# Minibinder design review: an Xre/MbcA/ParS-like target

The target was the antitoxin Xre/MbcA/ParS-like toxin-binding domain-containing protein from Roseivivax marinus.

Target sequence: MTDHDDRASRLSPIQQRLLAAGRDSVRDLQAAYDALADLARTEPTLWSSVVGMLGDEHDARTWMLTPQMALDYRRPYDMLDDPKDRRELIDHITRISFGTYT

Starting binder: SSEELKAGYKEIGKIFKFLYEKYPQAGKDFFEKIVDLILEDIDDIEGEELILIIKFLINLLSSFNKKDREKMEKLASRKIKKKFN

The two are predicted to dock like this:
């Protein structure tokens, strides 16, 4: 994809808005994936627990980015920065991973 | 021009495919945003571009798997009906 100011002048007004929204979405997704990669490095036990709970890394990433009813419709990814939210998330994963459902 | 308009929508479509491939929900969210923005601007869109937008939306819908496509078609239909009713 070529980055030119002249290309912006060729785009219709609606195309400019759609493209901006798309670029924002890509940036946000890439930042989330980078943060999850950092989590796997800095908190490998937590990451391994999520992967173990979900079965593979793809499903773990999807779960982390998907609002969860059990977490008051928060994305687990959004719970990582606040210490109280992070503890709540870890407790939730632990309860599921402890195997009380079998 | 018509060719420039088509090129613009092709470029936006590439972003959609990237998002949907990486995380299907991101693709679905972007599609919803696309519909919202089009409807917000609908009165300012000329007829020639509107035809291209319809083809573009159909092409995006065809890029979803069947389950997601059915949901996104209903979502778009509901938003369109709400806008004009």
């Amino acid at each position: 994809m070529t980055d030119h100011d002249d290309r912006a002048s060729r785009l219709s007004p609606i195309q400019q808005r759609l493209l901006a929204a798309g670029r924002d979405s890509v940036r946000d997704l890439q930042a989330a994936y980078d943060a999850l990669a950092d989590l796997a490095r800095t908190e490998p036990t937590l990451w391994s627990s999520v992967v173990g709970m979900l079965g593979d890394e793809h499903d773990a990433r999807t779960w982390m980015l998907t609002p969860q009813m059990a977490l008051d419709y928060r994305r687990p990814y959004d719970m990582l920065d606040d210490p109280k939210d992070r503890r709540e998330l870890i407790d939730h994963i632990t309860r599921i991973s402890f195997g009380t459902y079998t | 021009s018509s060719e420039e308009l088509k090129a613009g929508y092709k470029e936006i479509g590439k972003i959609f495919k990237f998002l949907y491939e990486k995380y299907p929900q991101a693709g679905k969210d972007f599609f919803e945003k696309i519909v919202d923005l089009i409807l917000e601007d609908i009165d300012d869109i000329e007829g020639e571009e509107l035809i291209l937008i319809i083809k573009f939306l159909i092409n995006l819908l065809s890029s979803f798997n069947k389950k997601d496509r059915e949901k996104m078609e209903k979502l778009a239909s509901r938003k369109i009906k709400k806008k004009f009713n």

All structures and binding outcomes here were predicted by computation, and none was measured.

## Along the target from R10 to V26

E49K yielded a binder predicted to grip the target about as firmly as the starting design. The glutamate in binder helix 3 had hydrogen-bonded to target S12, whereas the lysine found no lasting partner. Binder D41 and I45 also stopped packing against target R17 and I14, respectively. These contacts appeared dispensable, and the starting design remained the current lead.

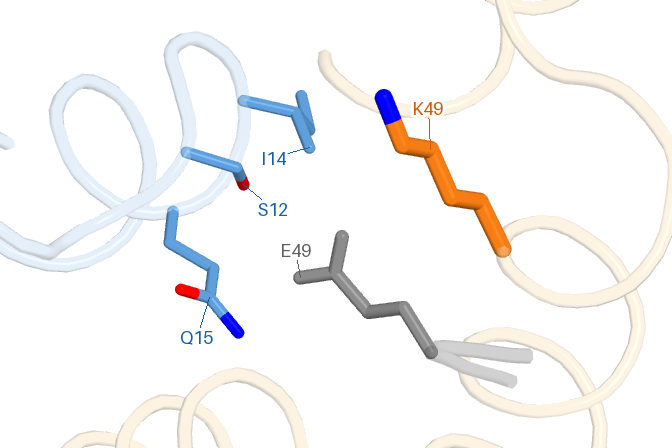
Binder E49K near target S12, I14 and Q15, with the old side chain gray, the new one orange and target residues blue, as in all close-ups. Here and below, any dashes link polar atoms that lie close in one sampled model; the discussion ignores those that don't recur across predictions.

Predicted engagement by the E4D+I38F variant was essentially unchanged. In binder helix 1, the shorter aspartate still lay against target R10. In helix 2, the phenylalanine only grazed target I14, where isoleucine had packed, so its extra bulk added no useful contact. Neither mutation was kept.

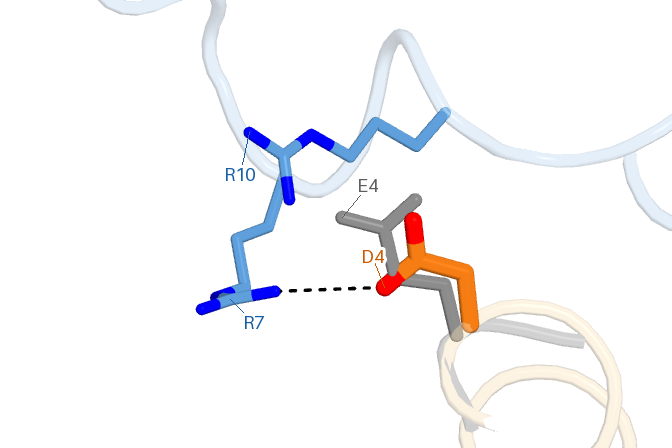
Binder E4D with target R7 and R10.

For I12T+I15N, the computed change in binding was negligible. Binder I12 had rested on target Q15, L18 and L19; threonine kept L18 and hydrogen-bonded to the L19 backbone. Asparagine at binder position 15 retained target G22 and reached V26. New packing by binder Y9 on target L18 and binder I53 on target I14 may have offset the lost hydrophobic surface. The current lead stood.

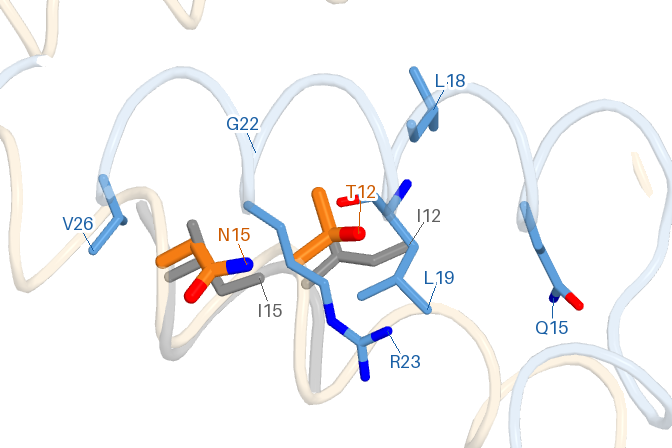
Binder I12T and I15N with target Q15, L18, L19, G22, R23 and V26.

With K33E, the predicted strength of binding held steady. The lysine in binder helix 2 had only brushed target A21, and the glutamate packed against it. An alanine offers no charge to pair with, which may explain why the reversal mattered so little. It was not carried forward.

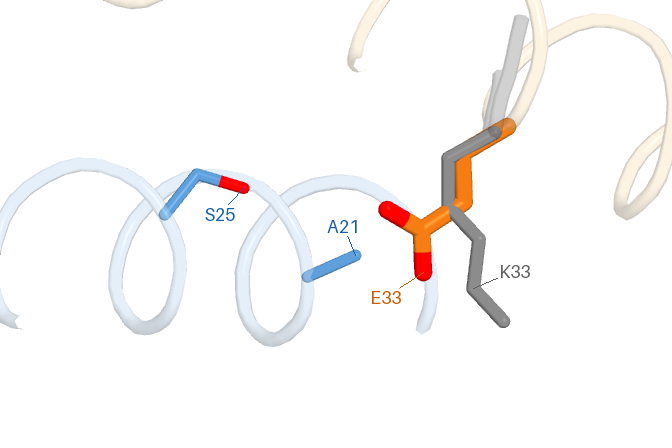
Binder K33E with target A21 and S25.

## Binder helix 1 and the turn after it

Y23Q produced a binder predicted to hold the target more firmly than the current lead. The tyrosine, in the loop after binder helix 1, had packed against target L29 and L65 and hydrogen-bonded to T66 and the L65 backbone. Glutamine gave up those bonds, kept both leucine contacts and added target T62, while binder Q25 settled against target P67.

The contacts did not fully explain the gain, although a slimmer, flexible side chain may have let the turn seat more comfortably. This variant became the current lead.

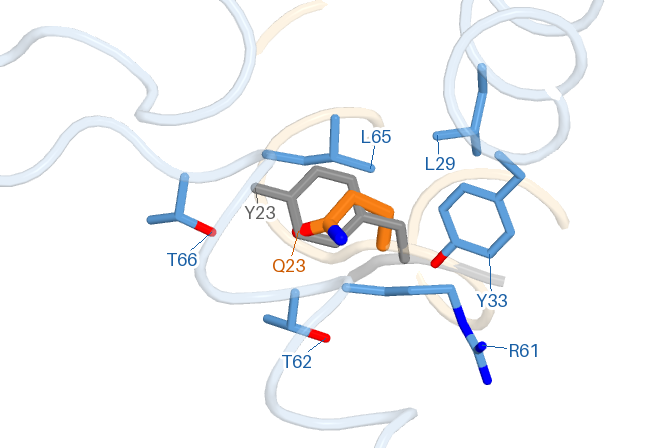
Binder Y23Q with target L29, Y33, R61, T62, L65 and T66.

Modelled engagement by the L19Y variant fell sharply. Binder L19, in helix 1, had lain across target S25, V26 and L29, whereas tyrosine sat against G22 and V26. Along the same helix, binder E4, I12 and I15 lost their packing on target R10, L19 and G22, respectively.

New contacts from binder Q25 to target L29 and L65, and from binder K33 to target A21, did not compensate. The ring was probably too bulky for this spot and displaced the helix. The mutation was dropped.

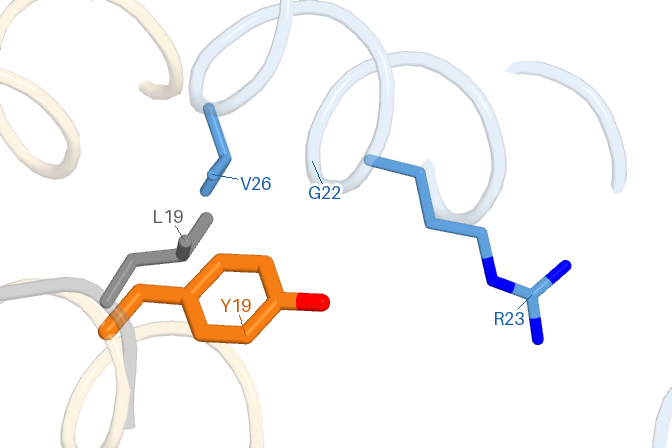
Binder L19Y with target G22, R23 and V26, showing the old binder laid onto the new pose.

The computed change for L19F+F30Y was a clear decrease in binding. Phenylalanine at binder position 19 kept target S25 and V26 but lost L29, and binder I15 and F18 came away from target G22 and V26. Tyrosine at position 30, in helix 2, preserved the packing on target A21 and G22 and added a hydrogen bond to the L18 backbone.

Crowding by a ring at position 19 again seemed plausible, although this pair alone could not separate the two mutations. The current lead stayed.

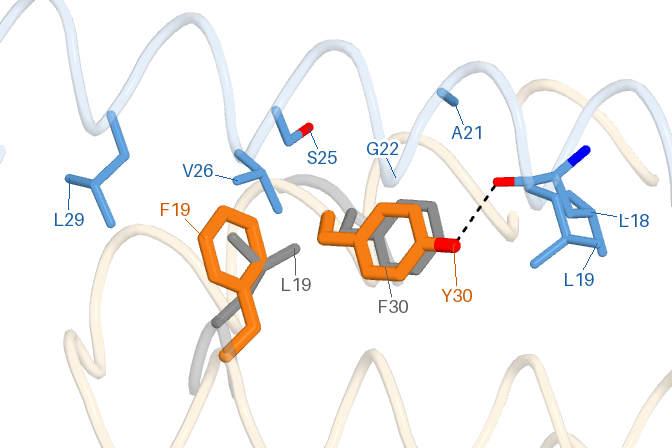
Binder L19F and F30Y with target L18, L19, A21, G22, S25, V26 and L29.

## Binder helix 2 and the edges of the interface

For the E40Y variant, the expected strength of binding was about that of the current lead. Binder E40 had formed a salt bridge with target R17, while tyrosine made no stable contact. Binder D41 and I45 also lost some packing. The bridge seemed expendable, perhaps because neighboring D41 offered the arginine another acid. The mutation was set aside.

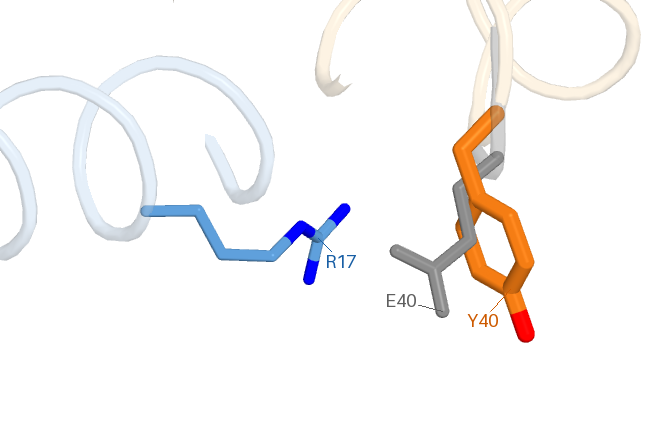
Binder E40Y with target R17.

F30Y alone gave a binder predicted to grip about as firmly as the current lead. The ring still covered target A21 and G22, and its hydroxyl again reached the L18 backbone. That bond may only have repaid the cost of removing water from the hydroxyl. F30Y was not adopted, but its neutrality pointed to L19F as the likely cause of the pair's decline.

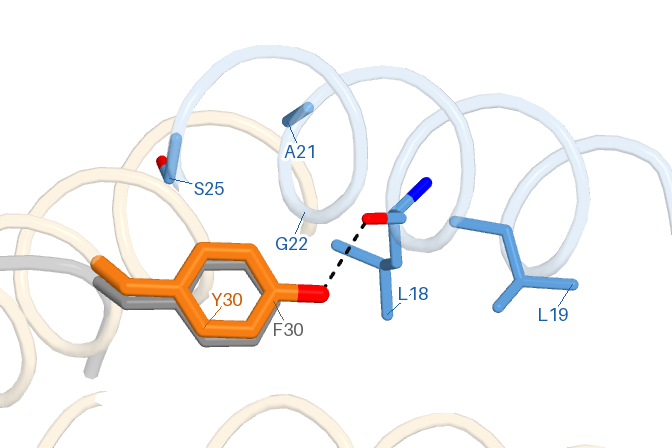
Binder F30Y with target L18, L19, A21, G22 and S25.

Predicted engagement by Y9M+K22I persisted at the same level. In binder helix 1, methionine replaced tyrosine against target Q15. Isoleucine packed on target L29 and Y33 as lysine had, though the hydrogen bond from the binder backbone to Y33 disappeared, as did binder E4's contact with target R10. The lysine's charge thus seemed unnecessary, and the current lead was retained.

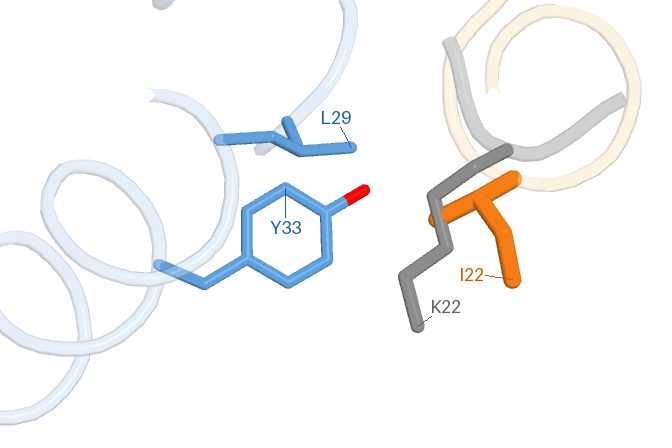
Binder K22I with target L29 and Y33.

E4Y brought no appreciable change in computed binding. Tyrosine lay against target R10 just as glutamate had. Either an acid or an aromatic ring can interact with arginine, but this position near the binder's N-terminus showed no preference. The mutation was left behind.

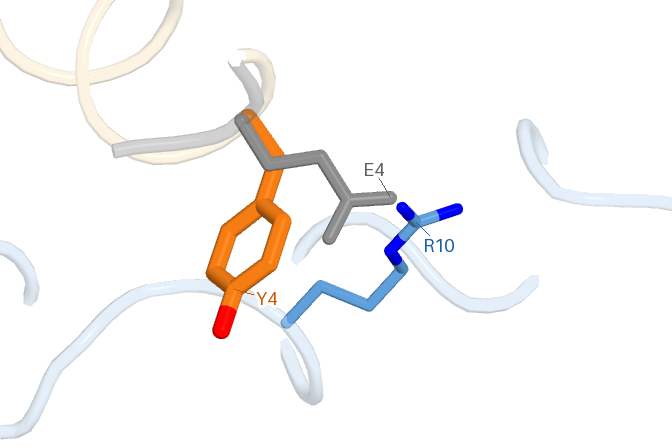
Binder E4Y with target R10.

With Q25E, modelled binding strength stayed level. At the start of binder helix 2, the contact moved from target P67 to T66. Binder Q23 gained packing on target Y33, while binder E4 left target R10. The new charge found no salt bridge, and the current lead was unchanged.

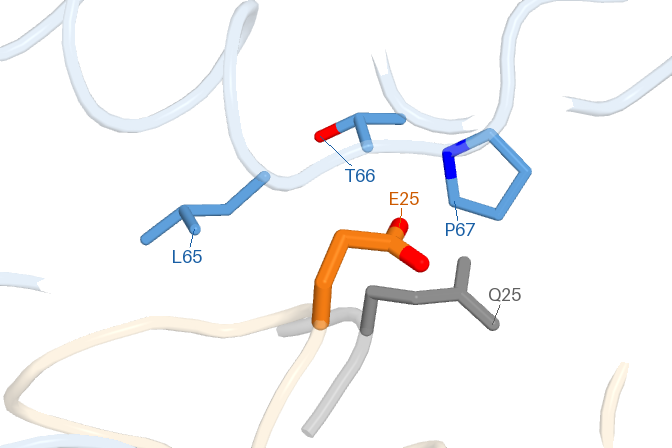
Binder Q25E with target L65, T66 and P67.

## Binder helices 1 and 3

L5V+E49V yielded a predicted grip comparable to the current lead's. Binder position 5 hydrogen-bonded to target Q15 through its backbone, which valine could do as well as leucine. Valine at position 49 could not replace the side-chain bond to target S12, and binder D41 and I45 loosened as they had with E49K. Neither mutation advanced.

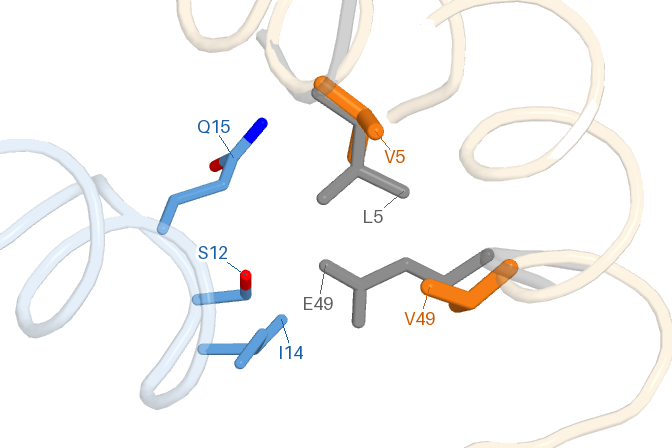
Binder L5V and E49V with target S12, I14 and Q15.

Expected engagement by the E4I variant was also much the same. Isoleucine made only glancing contact with target R10, where glutamate had packed, further suggesting that this edge contributed little. It was not kept.

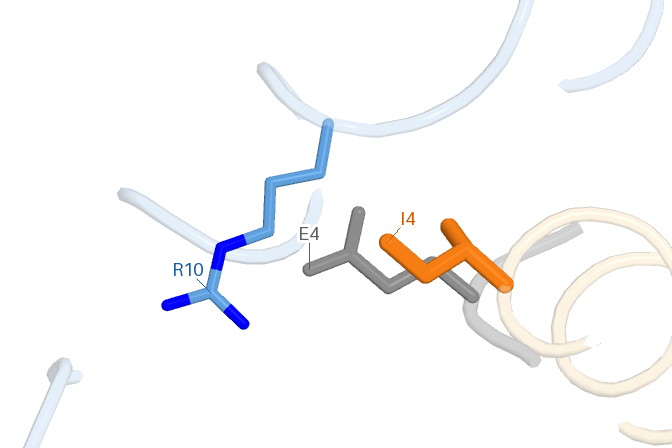
Binder E4I with target R10.

For I15V+E49D, computed binding showed no real shift. The smaller valine still covered target G22, while the shorter aspartate lost the hydrogen bond to target S12 and merely skimmed S12 and I14. Binder E4 and I45 lost their packing as well. The current lead remained in place.

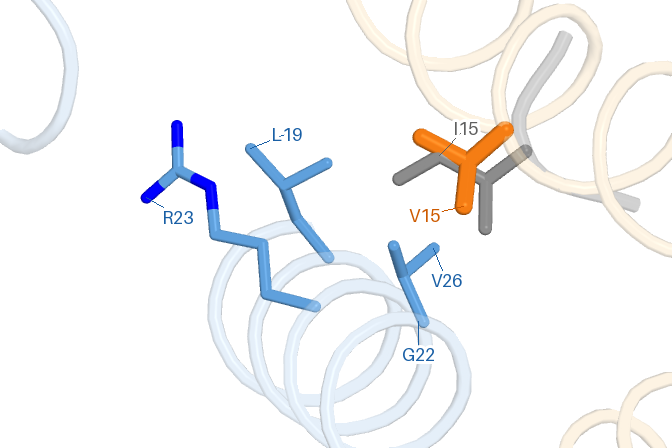
Binder I15V with target L19, G22, R23 and V26.

The predicted strength of binding persisted with Y9F+E49R. Phenylalanine at binder position 9 kept the packing on target Q15, so the tyrosine hydroxyl appeared unneeded. Arginine at position 49 lost target S12 without finding another partner, and binder E4, D41 and I45 shed packing contacts. The pair was not carried forward.

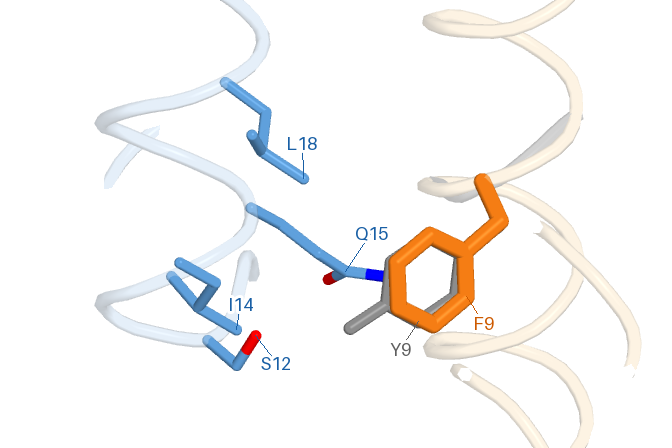
Binder Y9F with target S12, I14, Q15 and L18.

L19Q+K22E gave a binder predicted to grip the target far more firmly than the current lead. Glutamine at binder position 19 gave up target L29 but kept S25 and V26, and it hydrogen-bonded to both the side chain and backbone of S25. Unlike the rigid rings tried there, it could presumably bend to fit while satisfying polar groups that leucine could only cover.

Glutamate at binder position 22 retained the packing on target L29 and Y33. Its side chain now hydrogen-bonded to Y33, and its backbone bonded to target H58 in place of Y33. Binder Q23, F30 and I38 gained packing on target Y33, S25 and L18, respectively, while binder F18 left target V26. Neither mutation was tried alone, so the gain belonged to the pair, and both were kept.

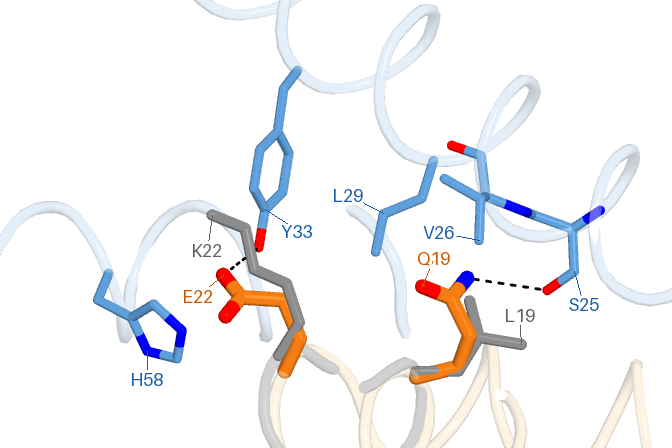
Binder L19Q and K22E with target S25, V26, L29, Y33 and H58.

## What the predictions favor on this target

The best design combined L19Q+K22E+Y23Q. It had a confidently modelled interface and was predicted to bind far better than the starting design.

Final binder: SSEELKAGYKEIGKIFKFQYEEQPQAGKDFFEKIVDLILEDIDDIEGEELILIIKFLINLLSSFNKKDREKMEKLASRKIKKKFN

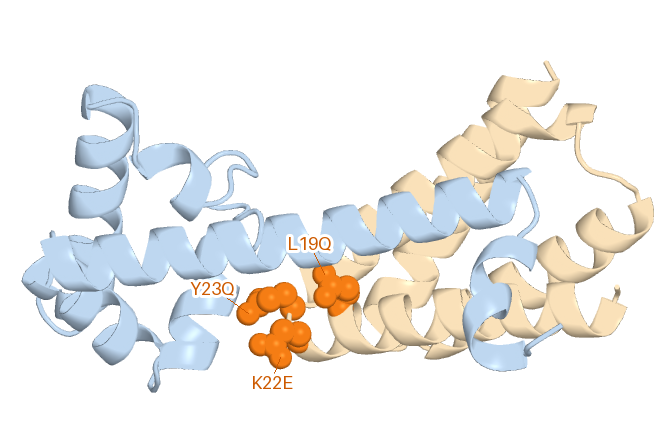
The whole final complex, with the target pale blue, the binder pale orange and the side chains that differ from the start as orange spheres.

The predictions favored flexible polar side chains at the end of binder helix 1 and in the following turn, able to pack and hydrogen-bond at once. In the final model, binder Q19 bonded to target S25, binder E22 to target Y33 and H58, and binder Q23 to target Y33 and T62.

The rest of the interface was largely hydrophobic. Binder I12, I34, L37 and I38 gathered around target L18, while binder I15 and F30 covered target G22. Binder D41 supplied an acid for target R17. Positions 34, 37 and 41 were never varied, so keeping them rests on the modelled contacts alone. Positions 12 and 15 tolerated a pair of smaller polar residues, and position 30 accepted either phenylalanine or tyrosine.

Binder positions 4, 5, 9, 25, 33, 40 and 49 accepted substitutions without predicted benefit. The predictions argued against aromatic residues at position 19 and preferred glutamine to tyrosine at position 23.